Student: The target is a YbaY family lipoprotein from Variovorax: MTGTVAYRERIALDPAAEVVVQLLDVSRMDAPSTVLAEQRFKADGRQPPFAYELKADAARIDPRMRYAVSARISRGEQLLFINDTQYSVLTQGNGTSANLVLVRVTQSPR

The starting design is a 93-residue helical minibinder: MEHLEARFEAIARIAARDGFREDMREARQILERYIRAVERGDRREARRLRRELRRFARRFFREEYAFSPDSHIAKDLFFQLLRLMERLERELR

A model of the two together, with the target as the first chain:
């Protein structure tokens, strides 16, 4: 599983901001999705697009299940960017690559 | 507390896009009561309200919001929100 994570806003990330990309089994709706693979890295002065690679054991992939790639960017507990649309992969006619475009999480409370 | 509200609004925006604005309004009312309980140090009431939100999430995502392609995104953010609440409750001591 490879691809990129990006966003459209012209915003430089704090170098300590963390990008997390996960391959998920999204079949269960009454509990958190199962994480099959994860890559986690600091922004470290880089700009989008951020390349990622997820390695998952093919034996764990069930063709009847739904799998998706999800990503978020955080600084500490502050959530900065998320994907707000599905990026399906692996099964049900989907491929092994996804290029995610994230949206900014609004930080408005006073 | 600002991180709770920002995360909830992200969840609510996704769900509202798929037609579940009223359900998110109901959940938001519970969250507002939770925040007030935390602010006054009422750990027992905060825990009760978090459990109420967990029951809401389990029912809502399984029974009403299961068929949207984007539902798993809102679901996982909601469970992340619940874990953040658990951490805040431990800090009330």
């Amino acid at each position: 599983m490879t691809g990129t994570v990006a966003y459209r806003e012209r915003i430089a990330l704090d170098p300590a901001a963390e990008v997390v990309v996960q391959l998920l089994d999204v079949s269960r709706m009454d509990a958190p999705s199962t994480v099959l693979a994860e890559q986690r890295f600091k922004a470290d002065g880089r700009q989008p697009p951020f390349a990622y690679e997820l390695k998952a054991d093919a034996a764990r992939i069930d063709p009847r299940m739904r799998y998706a790639v999800s990503a978020r960017i955080s600084r500490g507990e502050q959530l900065l960017f998320i994907n707000d649309t599905q990026y399906s992969v692996l099964t049900q006619g989907n491929g092994t690559s996804a290029n995610l475009v994230l949206v900014r999480v609004t930080q408005s409370p006073r | 507390m600002e991180h709770l509200e920002a995360r909830f609004e992200a969840i609510a925006r996704i769900a509202a896009r798929d037609g579940f604005r009223e359900d998110m309004r109901e959940a938001r009312q519970i969250l507002e009561r939770y925040i007030r309980a935390v602010e006054r140090g009422d750990r027992r009431e905060a825990r009760r309200l978090r459990r109420e939100l967990r029951r809401f999430a389990r029912r809502f995502f399984r029974e009403e919001y299961a068929f949207s392609p984007d539902s798993h995104i809102a679901k996982d953010l909601f469970f992340q929100l619940l874990r953040l609440m658990e951490r805040l409750e431990r800090e009330l001591r």

Where do they meet?

Tutor: Binder helix 4 lies against the target's loop around Met29 to Ser33 and its stretch from Ile82 to Gln86. Helix 1 reaches target Glu77, Leu79 and Asp84, while helix 3 touches target Met29 and Asp30. All structures here are modeled, and every binding outcome is a prediction drawn from them. Each trial is compared with the reference, the best design so far.

Student: What does Lys75Leu + Asp76Thr do?

Tutor: It is predicted to be severely damaging. Binder Lys75 hydrogen-bonds to the backbone of target Arg28 and Ala31, and both Lys75 and Asp76 bond to target Ser33. The variant has no reliable placement, suggesting that these polar groups anchor helix 4.

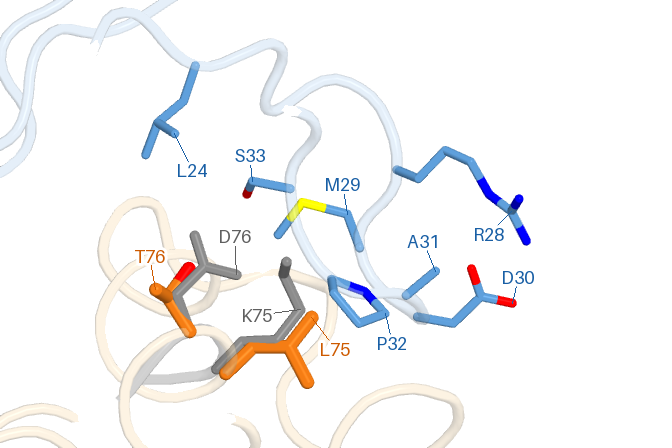
Lys75Leu + Asp76Thr near target Arg28 to Ser33, with old side chains gray, new ones orange and target residues blue. Throughout, dashed lines are the polar contacts of just the one model drawn; the text follows the consensus of the predictions, so the two can differ.

Student: And His72Ile + Lys75Leu?

Tutor: The calculation strongly disfavors it. Binder Ile72 keeps target Val26 but loses Gln86. Leu75 rests against target Ala31, unable to supply lysine's hydrogen bonds, and neighboring contacts with target Met29 and Asp30 disappear.

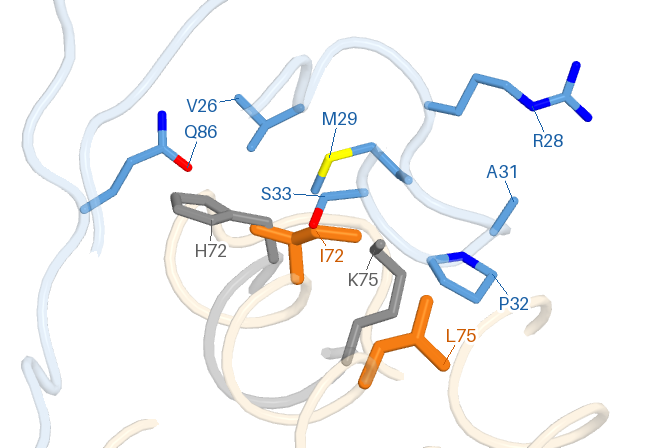
His72Ile + Lys75Leu beside target Val26, Ala31, Ser33 and Gln86.

Student: What about His3Ser + Ala6Ser, on helix 1?

Tutor: That ranks worse. Binder His3 covers target Glu77 and Gln78, whereas the shorter serine reaches only Glu77. Ser6, like the alanine, merely grazes the target, so it seems to offer no compensation here.

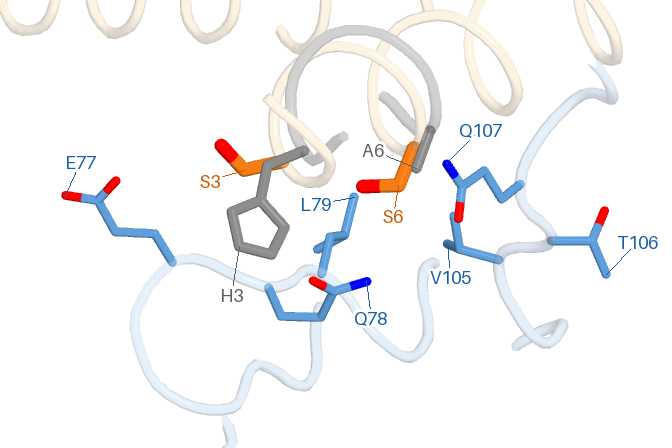
His3Ser + Ala6Ser near target Glu77, Gln78 and Leu79.

Student: How does Arg17Asn + His72Tyr fare?

Tutor: It is computed to be unfavorable. Binder Tyr72 adds contacts with target Leu24 and Ala68 and a hydrogen bond to Ser70. But Asn17, short and neutral, gives up arginine's salt bridge and backbone hydrogen bond with target Asp84, which may outweigh those gains.

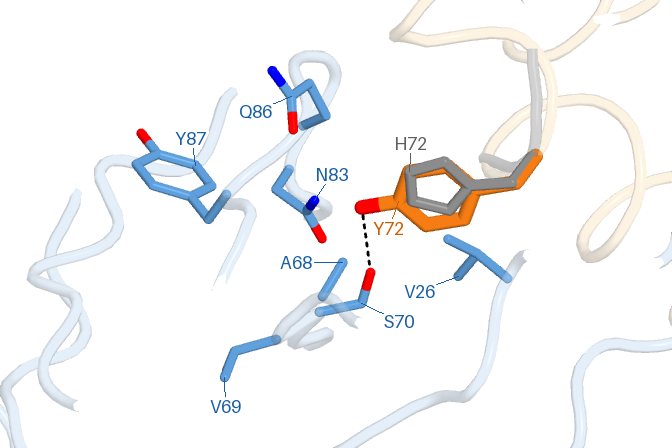
His72Tyr among target Val26, Ala68, Ser70 and Gln86.

Student: And Arg7Trp + Ser71Phe?

Tutor: This pair is predicted to weaken binding greatly. Binder Trp7 preserves arginine's contacts with target Glu77 and Leu79. Phe71 presses against target Met29, while binder Phe61 loses that residue and Pro69 and Asp70 lose target Gln86. The added bulk may displace its neighbors.

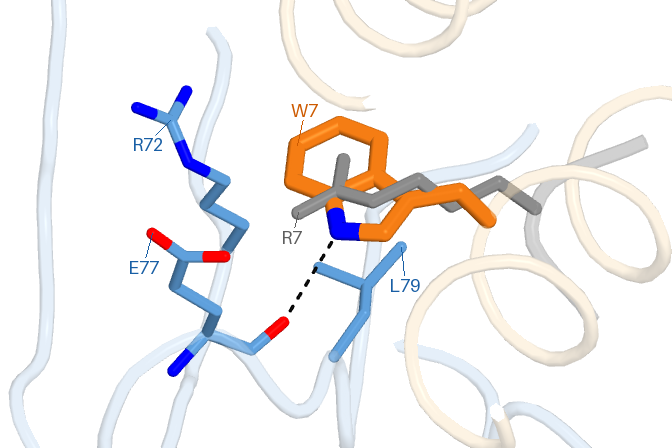
Arg7Trp beside target Arg72, Glu77 and Leu79.

Student: What happens with Asp70Arg + Ile73Ser?

Tutor: It ranks far worse. Reversing the charge at binder position 70 removes a hydrogen bond to the backbone of target Gln86. Ser73 bonds to the backbone of target Asn83 and Thr85, but offers less nonpolar surface than isoleucine. Either change could be responsible.

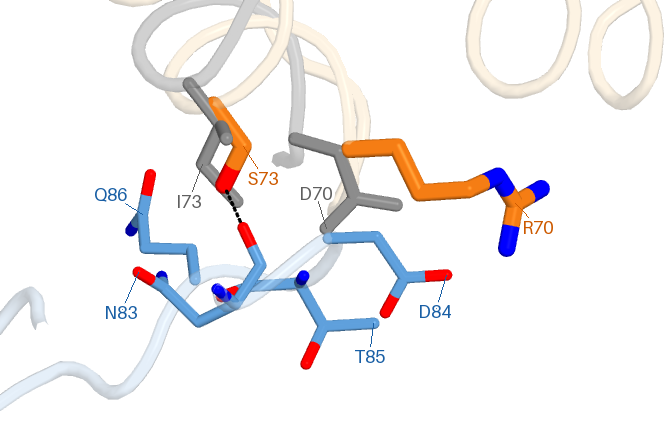
Asp70Arg + Ile73Ser along target Asn83 to Gln86.

Student: And Lys75Gly + Leu77Phe?

Tutor: The calculation heavily disfavors it, and yields no dependable complex. Glycine removes the binder side chain that grips the target's Arg28 to Ser33 loop and may loosen the helix. Phenylalanine might also fit poorly where binder Leu77 meets target Ile82.

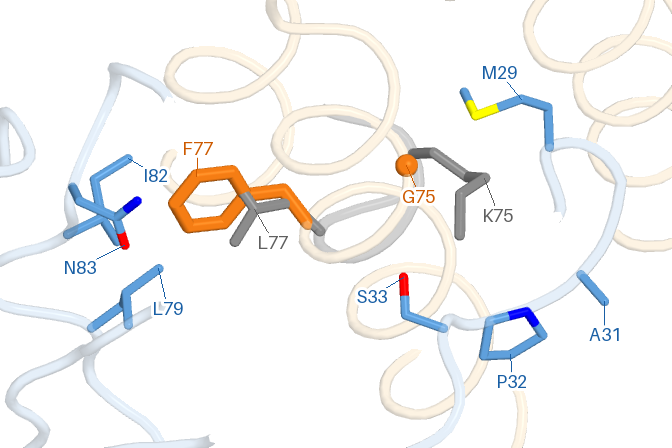
Lys75Gly + Leu77Phe laid onto the reference's pose, near target Met29, Ser33 and Ile82.

Student: What about Glu5Gln + Asp76Glu?

Tutor: It is predicted to be very damaging. Binder Gln5 loses glutamate's contact with target Pro109, and Phe61 leaves target Met29. Yet Glu76 retains the hydrogen bonds to target Ser33 and adds contact with Pro32, so the contacts hardly explain so large a drop.

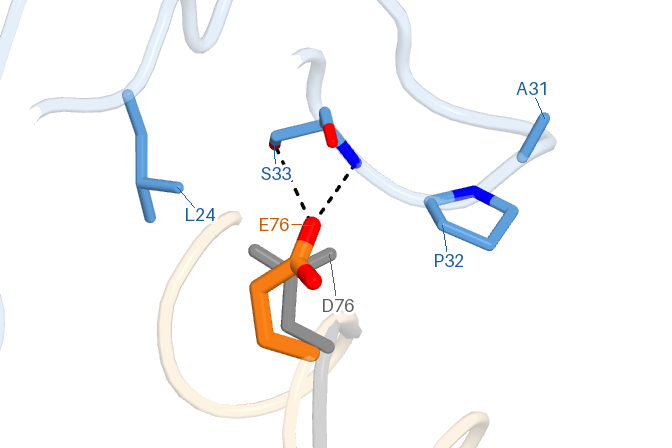
Asp76Glu beside target Ala31, Pro32 and Ser33.

Student: How about Phe61His + Arg83Lys?

Tutor: The calculation disfavors it. Binder Phe61 lies against target Met29, a good nonpolar partner that the smaller, more polar histidine only brushes. Binder Arg83 has just a marginal contact with target Pro32 to lose, making position 61 the likelier cause.

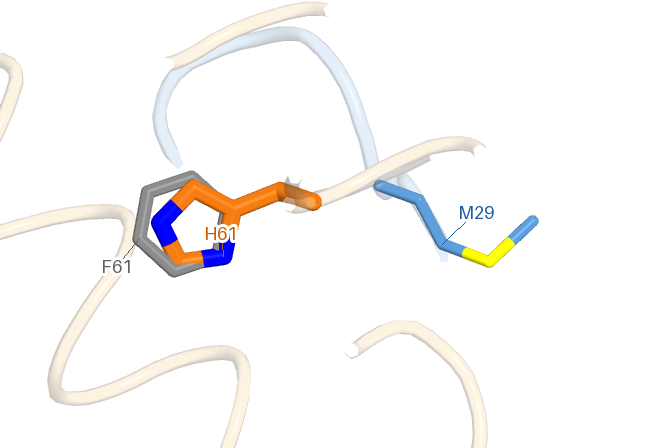
Phe61His next to target Met29.

Student: And Arg7Tyr + Ser71Ala?

Tutor: That ranks better and becomes the reference. Binder Tyr7 drops the hydrogen bond to target Glu77 but keeps contact with Leu79, a suitable surface for a ring. Ala71 still only skims target Met29 and may stabilize its helix. Neither change can be credited alone.

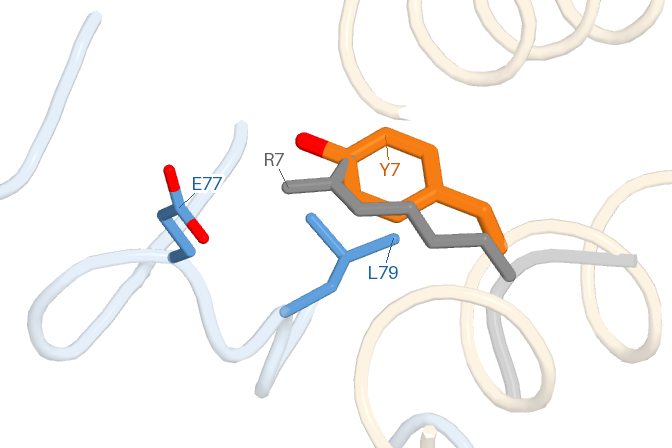
Arg7Tyr beside target Glu77 and Leu79.

Student: What does Glu9Asp + Arg13His do?

Tutor: It is computed to be favorable, so both changes carry forward. Binder Arg13 hydrogen-bonds to target Thr106, whereas His13 contacts and bonds to target Asp84. Asp9 stays peripheral. A further partner for that target carboxylate, alongside binder Arg17, plausibly helps.

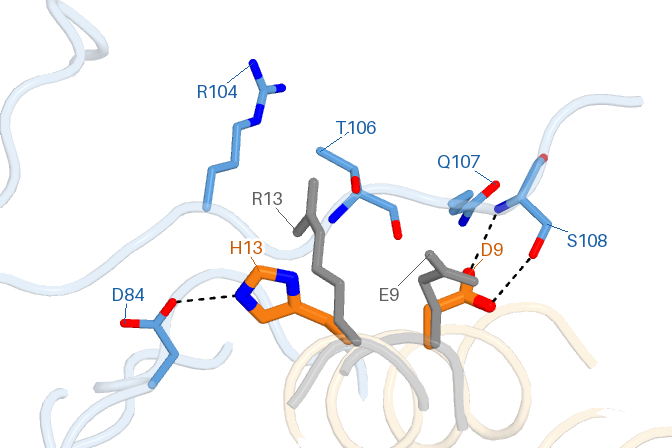
Glu9Asp + Arg13His near target Asp84, Thr106 and Gln107.

Student: And Tyr7Met + Phe79Trp?

Tutor: The pair is predicted to weaken binding sharply. Binder Met7 loses target Leu79. Binder Phe79 spans target Asp30, Ala31 and Pro32, but the larger tryptophan keeps only Pro32, perhaps because it fits the loop less well.

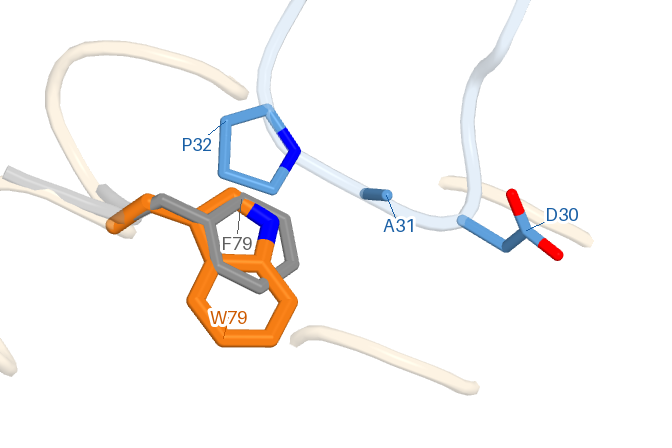
Phe79Trp beside target Asp30, Ala31 and Pro32.

Student: What about Asp9Glu + Tyr65Pro?

Tutor: It ranks much worse, although binder Glu9 gains a hydrogen bond to target Ser108. Pro65 loses tyrosine's light touch on target Met29, and binder Ala66 loses Met29 too. Since earlier references accommodate Glu9, proline distorting the binder loop is the likelier explanation.

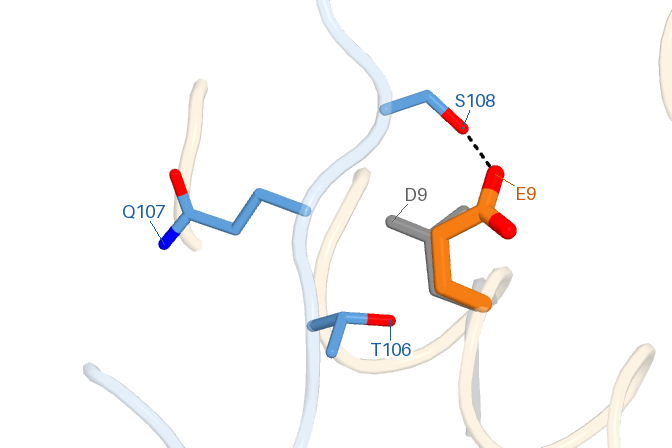
Asp9Glu near target Thr106, Gln107 and Ser108.

Student: And Ala6Ser + Gln80Ile?

Tutor: This is predicted to be advantageous and becomes the reference. Binder Ser6 now sits against target Leu79 and hydrogen-bonds to its backbone, which alanine's methyl cannot do. Ile80 gains a faint contact with target Arg72. Ser6 makes no such bond when paired with His3Ser, so its value may depend on its surroundings.

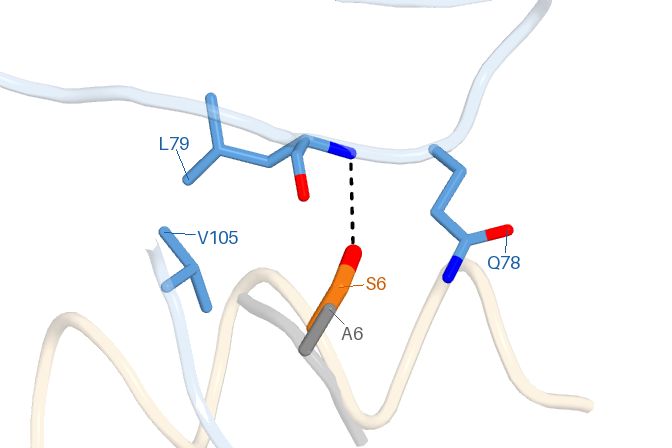
Ala6Ser beside target Gln78, Leu79 and Val105.

Student: How does Phe61Ile + Ile73Tyr fare?

Tutor: It is computed to be highly unfavorable. Binder Tyr73 hydrogen-bonds to the backbone of target Thr85, Gln86 and Tyr87, but abandons Ile82 and Asn83. Ile61 scarcely reaches target Met29, and binder Arg62 and Ala66 also leave that loop. The new bonds apparently cannot offset the lost packing.

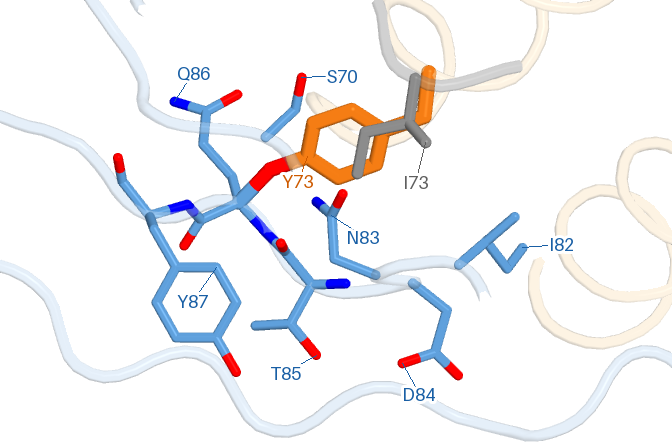
Ile73Tyr along target Ile82 to Tyr87.

Student: And Asp70Met + Ile73Leu?

Tutor: The calculation strongly disfavors it. Binder Met70 touches target Asp84 and Thr85 but loses aspartate's hydrogen bond to the Gln86 backbone. Leu73, branched differently from isoleucine, no longer reaches target Ile82 or Asn83. Both losses may matter.

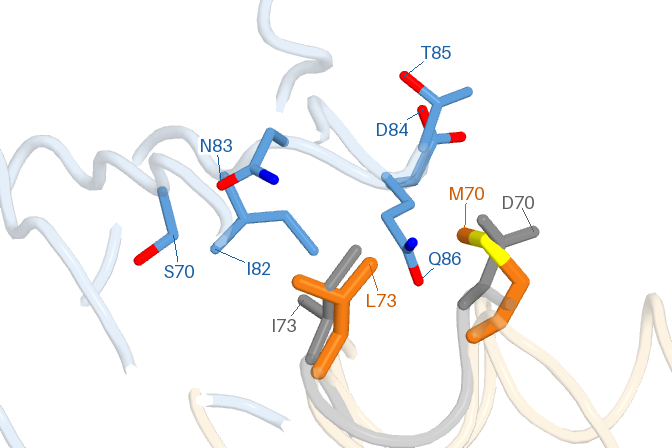
Asp70Met + Ile73Leu along target Ile82 to Gln86.

Student: Which design comes out best?

Tutor: The one carrying Ala6Ser + Tyr7 in place of Arg7, together with Glu9Asp + Arg13His + Ser71Ala + Gln80Ile. It ranks far better than the start, and its modeled interface is confident.

Its sequence is: MEHLESYFDAIAHIAARDGFREDMREARQILERYIRAVERGDRREARRLRRELRRFARRFFREEYAFSPDAHIAKDLFFILLRLMERLERELR

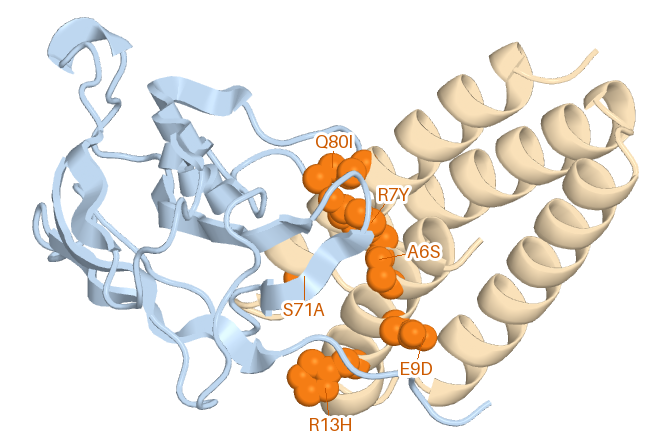
The final complex, with the target pale blue, the binder pale orange and side chains differing from the start as orange spheres.

Student: So what does this target want from a binder?

Tutor: The predictions favor polar anchors surrounded by closely fitted packing, though paired changes leave individual contributions uncertain. Binder Lys75 and Asp76 supply hydrogen bonds to the target's Arg28 to Ser33 loop, flanked by phenylalanines at binder positions 61 and 79. Binder Asp70 accepts a backbone hydrogen bond from target Gln86, while the beta-branched Ile73 fits along target Ile82 to Thr85.

On helix 1, they favor His13 and the positively charged Arg17 facing target Asp84, His3 over target Glu77 and Gln78, and a small hydroxyl at position 6 with tyrosine at 7 against target Leu79.

They argue against removing the Lys75, Asp70 or Arg17 anchors, reshaping Phe61, Ile73 or Phe79, adding bulk at binder position 71, or putting proline at 65. Extra contacts are not expected to help when established ones are lost in exchange.